# Antibody substitutions against a DUF1450 domain-containing protein

The target was a small DUF1450 domain-containing protein from Eubacteriales, possibly a single domain of the full protein. The binder was an antibody Fv.

Target sequence: MSKSIRVCPFCSNVDIDKLKRIIGEENVNTGCVSACRKDKTQFFGRINGSYVMTKTEEEFFDECK

Starting Fv: VH: EVKLQESGGGLVQPGGSMKLSCVASGFTSDDYLMSWVRQSPEKGLEWVAEIGPKASGGATHYAESVKGKFIISRDDSKSRLYLQMNSLRAEDTGIYYCVLVNLEDPIKKYWGQGTSVTVSS VL: DIQLTQSPAFMAASPGEKVTITCSVSSSINKNYLHWYQQKSETSPKPWIYGASKLASGVPVRFSGSGSGTSYSLTISSMEAEDAATYYCQQIFRGTSTFGGGTKLEIK

Predicted structure:
């Protein structure tokens, strides 16, 4: 079952093109995720509506799989 | 189609105040990032301030050069963006653009035509 | 804050020449946050390239963008007279934004 992923294009800190390649373009959308942070070491988004934050981009991609 | 029109610019003396306004039309989503960008011959394009959508709590961010003297605000019911400018100095002179970015399709960025601000004695 | 340095500041190219304009970023950024604008005299900047490499609607295919980390470029494979303009790079990240100083490109 594919997950529905929402990331902010300016704050989630993930490579959105790579995310789309990994989990399918239809499963990724962009918009506000209600989490504006300045800490450059955090990666975050909403996975099936639930907020997820990880310390690495790879961990975030793993949560989306 | 989204269209933006700025107004409120003009001539102002150093130390003075001025309020810029931007009207958006064709605007169908509340998920927009709105900002002000200014341009001068000396500095080129310079981002000034931004305000996030309601979902972000209307989070505001400012360039260091204008913190404490400019206030960005938005009125989504009227599709308007504002910039209150206080303690104006000559280096604040420039063309001020209203910019809107659709967070759901961030390739779509919209710029107004600009309003001119001149700070001179 | 992140600083963007464009090079060259000015250049001229003959019709048909390949043009490369660079944008250096003071620390590594996600390429999705790097954008390019074209601005012609007395008009507002126009969105040109998004996320380092994606062309905006209506942009000729002779334009391309590339780069990652701290180094990004805009390339025109074959210069045309209508390409004479000033090009700006921009970074947007977590409520802040920075523009490069611009590259003024003229036709010879």
């Amino acid at each position: 079952m594919s997950k529905s992923i929402r990331v902010c294009p300016f704050c989630s800190n993930v490579d959105i093109d790579k995310l789309k390649r990994i989990i399918g373009e239809e499963n990724v959308n962009t918009g506000c995720v209600s989490a504006c942070r300045k800490d450059k070491t955090q990666f975050f988004g909403r996975i099936n509506g639930s907020y997820v934050m990880t310390k690495t981009e790879e961990e975030f991609f793993d949560e989306c799989k | 189609e989204v269209k933006l029109q700025e107004s409120g610019g003009g001539l102002v003396q150093p130390g003075g105040s001025m309020k810029l306004s931007c009207v958006a039309s064709g605007f169908t989503s509340d998920d927009y990032l709105m900002s002000w960008v200014r341009q001068s011959p000396e500095k080129g394009l310079e981002w000034v301030a931004e305000i996030g959508p309601k979902a972000s709590g209307g989070a505001t961010h400012y360039a260091e050069s204008v913190k404490g003297k400019f206030i960005i605000s938005r009125d989504d019911s009227k599709s308007r963006l504002y910039l209150q400018m206080n303690s104006l100095r000559a280096e604040d002179t420039g063309i001020y653009y209203c910019v809107l970015v659709n967070l759901e399709d961030p390739i779509k960025k919209y710029w107004g035509q600009g309003t001119s601000v001149t700070v001179s004695s | 804050d992140i600083q963007l340095t464009q090079s060259p500041a000015f250049m001229a190219a003959s019709p048909g020449e390949k043009v490369t304009i660079t944008c250096s970023v003071s620390s590594s950024i996600n390429k999705n946050y790097l954008h390019w604008y074209q601005q012609k005299s007395e008009t507002s900047p126009k969105p040109w390239i998004y996320g380092a490499s994606k062309l905006a609607s209506g942009v000729p295919v002779r334009f391309s963008g590339s780069g990652s980390g701290t180094s990004y470029s805009l390339t025109i494979s074959s210069m045309e007279a209508e390409d004479a303009a000033t090009y700006y790079c921009q970074q947007i990240f977590r409520g802040t934004s920075t523009f490069g100083g611009g590259t003024k490109l003229e036709i010879k």

The site lay mostly on two target loops, C8 to D15 and G31 to K40, flanked by strand residues R6 and T30 and helical residues I16, D17 and K20. Numbering is sequential along each chain, and the antibody's residues are marked heavy or light.

All structures and changes in binding here were computed, and none was measured. Each design was compared with the parent sequence, meaning the best one up to that point.

## Heavy L103D

In silico, heavy L103D in CDR-H3 lowered affinity for the target. Neither the starting Fv nor this design settled into a reliable pose, so contacts could not explain why swapping a hydrophobic side chain for a charged one hurt. The leucine stayed.

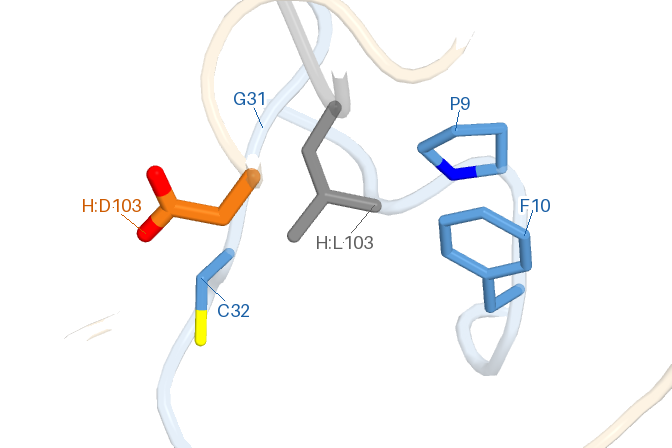
Heavy L103D near target P9, F10, G31 and C32, with the old side chain gray, the new one orange and target residues blue. In every panel, a dashed line is a polar contact in that particular model; some don't hold up in repeat predictions, and the text doesn't count them.

## Heavy V101L, heavy L103Y and light R94I

The predicted call on heavy V101L, heavy L103Y and light R94I together was enhanced binding. A defined pose emerged. In CDR-H3, heavy L101 rested on target F10, while heavy Y103 covered C8, P9, F10, G31 and C32 and made a backbone hydrogen bond to T30. In CDR-L3, light I94 touched C11 and hydrogen-bonded to F10, backbone to backbone.

Nonpolar side chains plausibly suited this largely nonpolar patch, though the design could not separate their contributions. All three were carried forward.

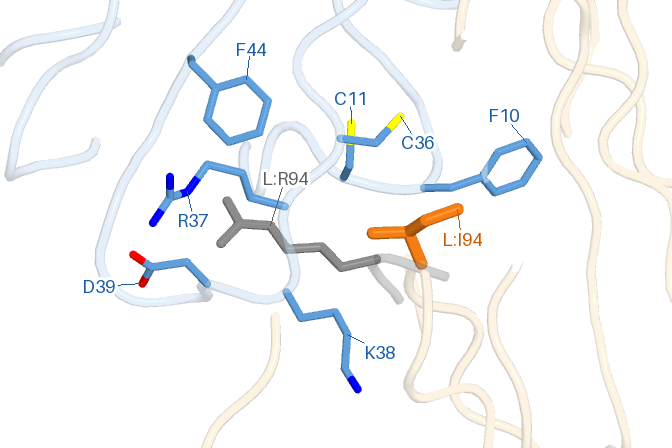
Light R94I with target F10, C11 and C36 to D39.

## Heavy A55E and heavy K109I

Predicted affinity following heavy A55E and heavy K109I increased greatly over the parent sequence. In CDR-H2, the alanine had offered only a backbone hydrogen bond to target S34. Glutamate kept it, touched C32 and formed a salt bridge with R6.

Position 109 in CDR-H3 made no lasting target contact with either side chain. Nearby, heavy D105 now lay against I16 and paired with K20, despite approaching the like-charged D17. Neither substitution was tested alone, and both were kept.

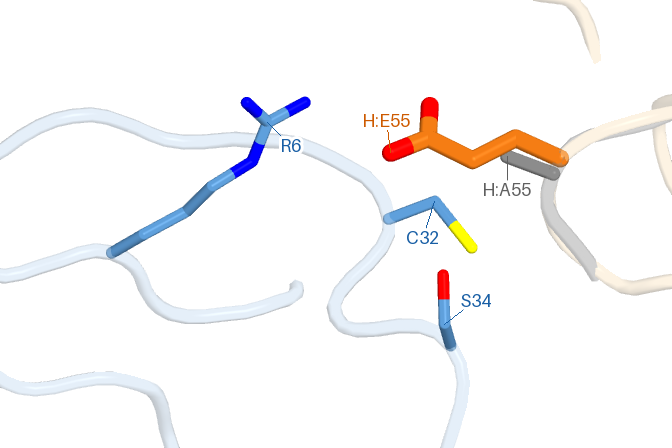
Heavy A55E with target R6, C32 and S34.

## Heavy L101T

Modelled binding with heavy L101T worsened sharply. Threonine still touched target F10, as leucine had, but heavy D105 lost its hold on I16 and K20. A shorter, more polar side chain may have covered the phenyl ring less well and let CDR-H3 shift. Leucine was retained.

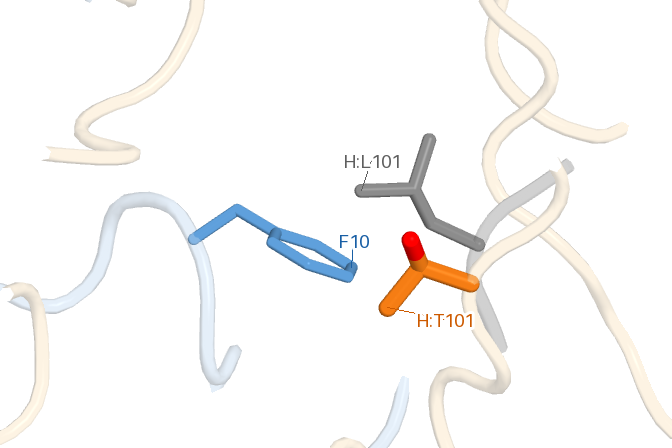
Heavy L101T beside target F10.

## Heavy Y103L

The binder bearing heavy Y103L was predicted to engage the target much less tightly than the parent sequence. This reversion kept contact with target P9, T30, G31 and C32 and added a backbone hydrogen bond with G31, but no longer reached C8 or F10. Heavy D31 also replaced heavy E55 as the partner of R6. The broad tyrosine ring probably spanned the two target loops better, and it stayed.

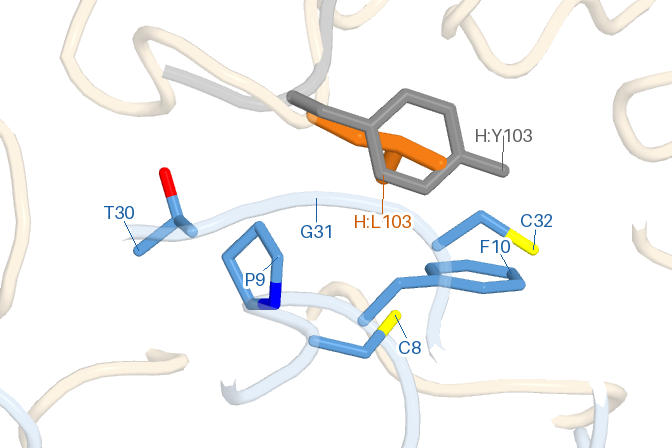
Heavy Y103L with target C8, P9, F10, T30, G31 and C32.

## Heavy I107L

Heavy I107L, compared with the parent sequence, was predicted to reduce affinity greatly. This CDR-H3 isoleucine had sat against target P9 and F10, whereas leucine made no stable contact. Heavy Y103 also slipped off P9, and heavy D105 off I16. The two side chains are isomers, so the fit likely depended on isoleucine branching close to the backbone. The substitution was dropped.

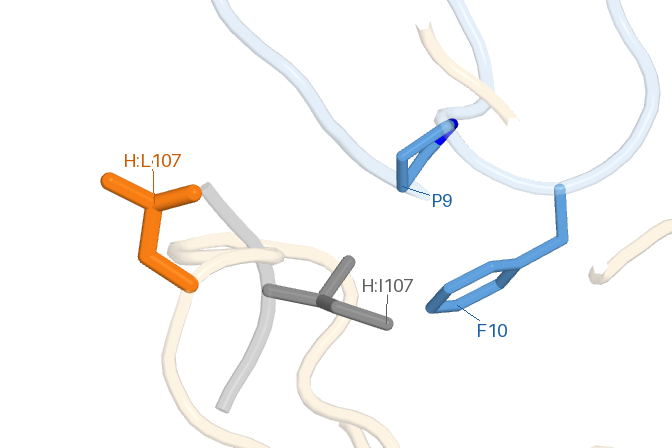
Heavy I107L with target P9 and F10.

## Light N30T

In silico, light N30T in CDR-L1 raised affinity. Asparagine had hydrogen-bonded to the backbone of target N13 and V14, while threonine simply leaned on N13. Its neighbors gained, however: light K31 formed a salt bridge with D17, and light Y33 hydrogen-bonded to N13 and the C11 backbone. The benefit may have come from a better-seated loop. This design became the parent sequence.

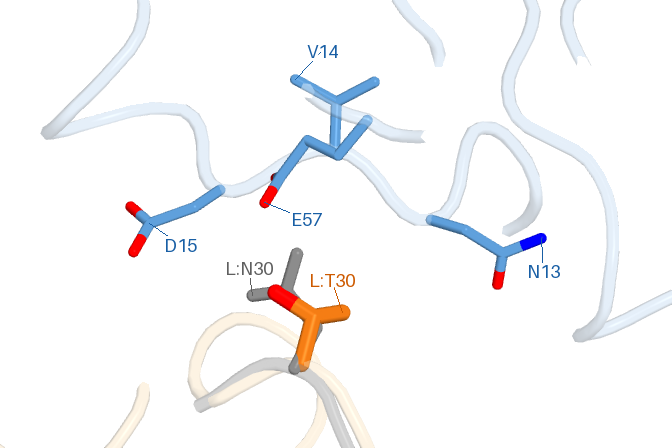
Light N30T with target N13, V14 and D15.

## Light I94S

For light I94S, the prediction was greatly reduced binding. Serine preserved the backbone hydrogen bond with target F10 and still touched F10 and C11, but lost K38. Light T30 also came away from N13. The backbone bond was apparently not enough without a nonpolar side chain filling the space between the target loops, and isoleucine was kept.

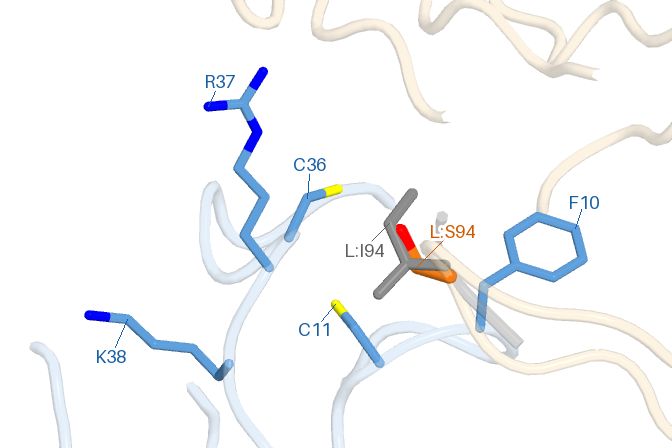
Light I94S with target F10, C11, C36, R37 and K38.

## Light K31D and light N32Q

Computed affinity following light K31D and light N32Q fell steeply, and the pose became uncertain. In the parent sequence, light K31 had paired with target D17, while light N32 had touched I16 and hydrogen-bonded to the V14 backbone. Aspartate would be expected to repel D17, and the longer glutamine might have fitted poorly. Either could have been responsible, and both were discarded.

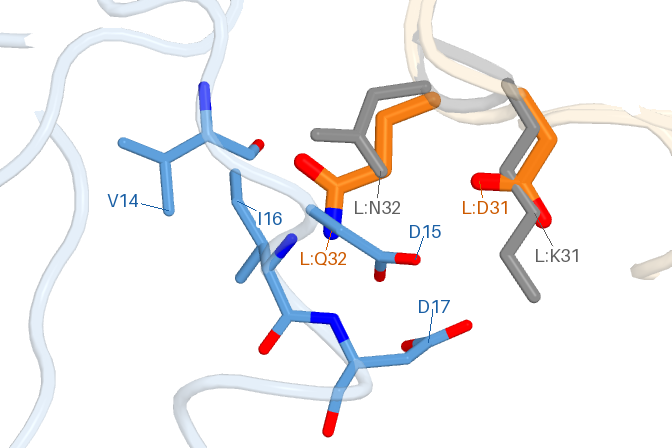
Light K31D and N32Q laid onto the earlier design's pose, with target V14, D15, I16 and D17.

## Heavy D105R

Predicted binding with heavy D105R was far worse, and no dependable pose remained. The aspartate had sat against target I16, between an attractive K20 and a repulsive D17. Arginine might have paired with D17, but it would also bring much more bulk and a positive charge next to K20, which could explain the loss. Aspartate stayed.

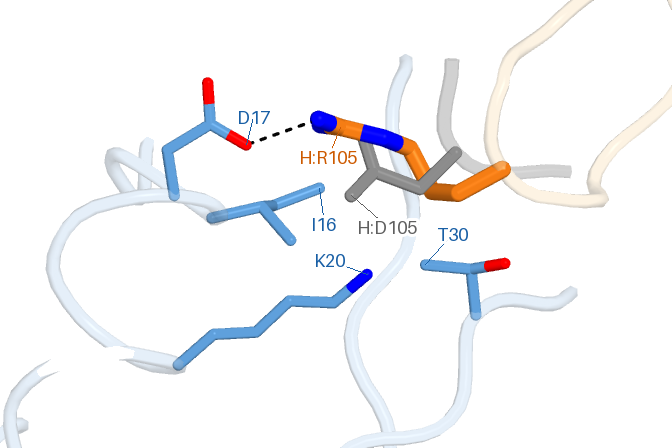
Heavy D105R with target I16, D17, K20 and T30.

## Heavy S56R and heavy D105N

The binder bearing heavy S56R and heavy D105N was expected to engage the target less tightly than the parent sequence. In CDR-H2, serine had only grazed target C32. Arginine made fuller contact but put its positive charge near R6, and heavy E55 lost both R6 and C32.

Heavy N105 stayed on I16 and hydrogen-bonded to D17, giving up the K20 salt bridge. Both changes offered plausible electrostatic reasons for the decline, and neither was adopted.

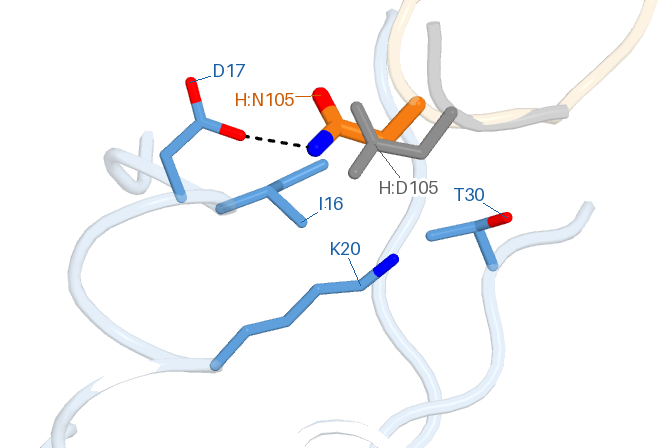
Heavy D105N with target I16, D17, K20 and T30.

## Light Y33S

Light Y33S, compared with the parent sequence, was predicted to leave affinity about the same. This CDR-L1 tyrosine had touched target P9 and F10 and hydrogen-bonded along C11, S12 and N13. Serine kept none of that, and light N32 moved its hydrogen bond from the backbone of V14 to that of I16. The contacts did not explain why so much could go at so little cost. With no gain, tyrosine remained.

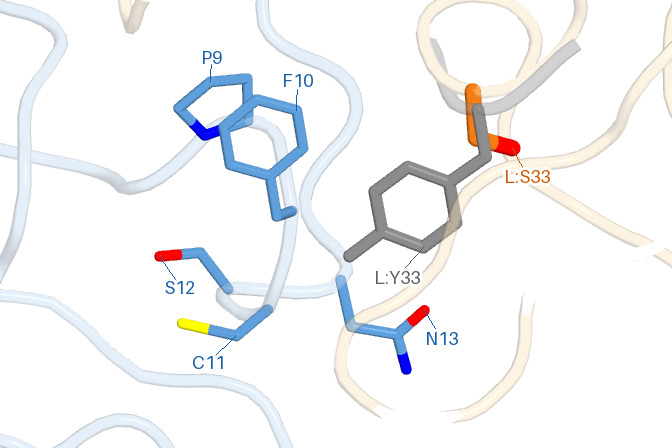
Light Y33S with target P9 to N13.

## Heavy Y103L, light T30N and light Y33T

In silico, heavy Y103L with light T30N and light Y33T lowered affinity greatly. Heavy L103 touched target F10 this time but missed C8 and P9. Light N30 regained its hydrogen bonds to the N13 and V14 backbone, and light T33 only brushed P9, without the tyrosine's bonds. Leucine at heavy 103 and asparagine at light 30 had each already fared worse alone, so the role of light Y33T was unclear. None was kept.

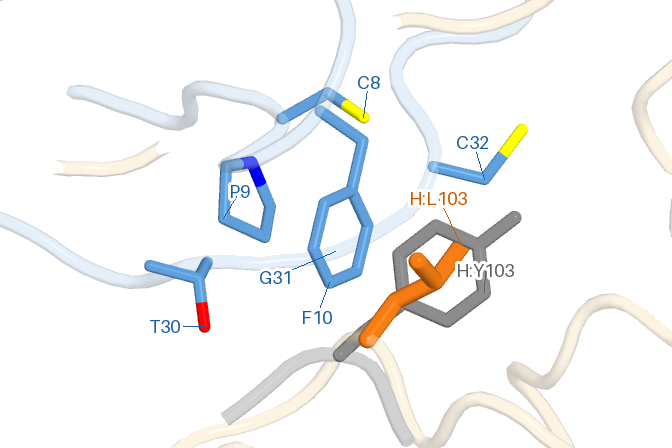
Heavy Y103L with target C8 to F10 and T30 to C32.

## Heavy L33R

The computed verdict on heavy L33R in CDR-H1 was stronger binding. Arginine lay against target F10, as leucine had, and light I94 gained contact with C36. Arginine can meet an aromatic ring through its aliphatic stem or a cation–π interaction, but no new salt bridge appeared and the contacts left the reason open. This became the parent sequence.

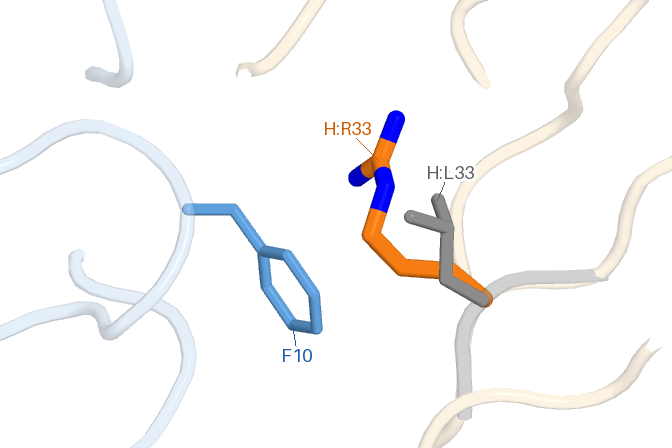
Heavy L33R beside target F10.

## Light Y33P

Predicted affinity following light Y33P dropped far below that of the parent sequence. Proline lost the tyrosine's contacts from target P9 to N13, but serine had lost them without penalty. Here light K31 also left D17 for N13 and F43, and light T30 lost N13. Proline's constrained backbone, which lacks an amide hydrogen, probably distorted CDR-L1. It was not carried forward.

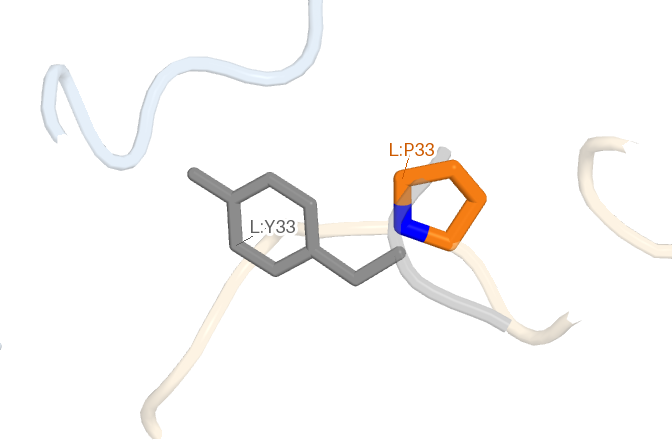
Light Y33P, with the old binder laid onto the new pose and no target residue close enough to be drawn.

## Light F93D

Modelled binding with light F93D weakened greatly. The CDR-L3 phenylalanine had lain across target K38, D39 and K40. Aspartate hardly reached the lysines and made no salt bridge, and light I94 lost its backbone hydrogen bond with F10. This charged stretch seemed to prefer a broad ring against its side-chain stems to a short acid. Phenylalanine stayed.

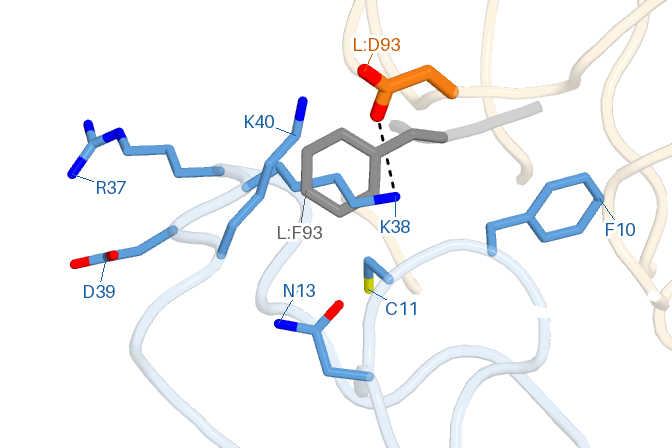
Light F93D with target F10 and R37 to K40.

## What the predictions favored

The best design carried heavy L33R, A55E, V101L, L103Y and K109I with light N30T and R94I. It had a confidently modelled interface and was predicted to bind far better than the starting Fv.

Final Fv: VH: EVKLQESGGGLVQPGGSMKLSCVASGFTSDDYRMSWVRQSPEKGLEWVAEIGPKESGGATHYAESVKGKFIISRDDSKSRLYLQMNSLRAEDTGIYYCVLLNYEDPIKIYWGQGTSVTVSS VL: DIQLTQSPAFMAASPGEKVTITCSVSSSITKNYLHWYQQKSETSPKPWIYGASKLASGVPVRFSGSGSGTSYSLTISSMEAEDAATYYCQQIFIGTSTFGGGTKLEIK

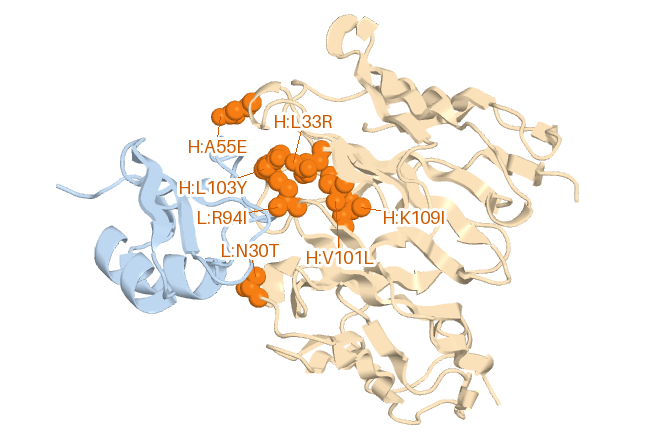
The whole final complex, with the target pale blue, the binder pale orange and side chains that differ from the start as orange spheres.

The predictions favored close packing around target P9 and F10. That meant leucine at heavy 101, the tyrosine ring at heavy 103, isoleucine at heavy 107 and light 94, and arginine at heavy 33. Light F93 supplied an aromatic face for K38 to K40.

Around this core, they favored threonine at light 30 and complementary charges, with light K31 facing target D17 and heavy D105 facing K20. Heavy E55 arrived with a large gain, although in the final model it contacted C32 and S34 without the R6 salt bridge.

The changes to avoid were smaller or more polar side chains at heavy 101, heavy 103, light 93 and light 94, leucine at heavy 107, arginine at heavy 105 and proline at light 33. Designs that put like charges near target R6 or D17 through heavy 56 or light 31 also fared worse, though each carried a second substitution. Light 33 tolerated serine, so a well-connected side chain was not always an essential one.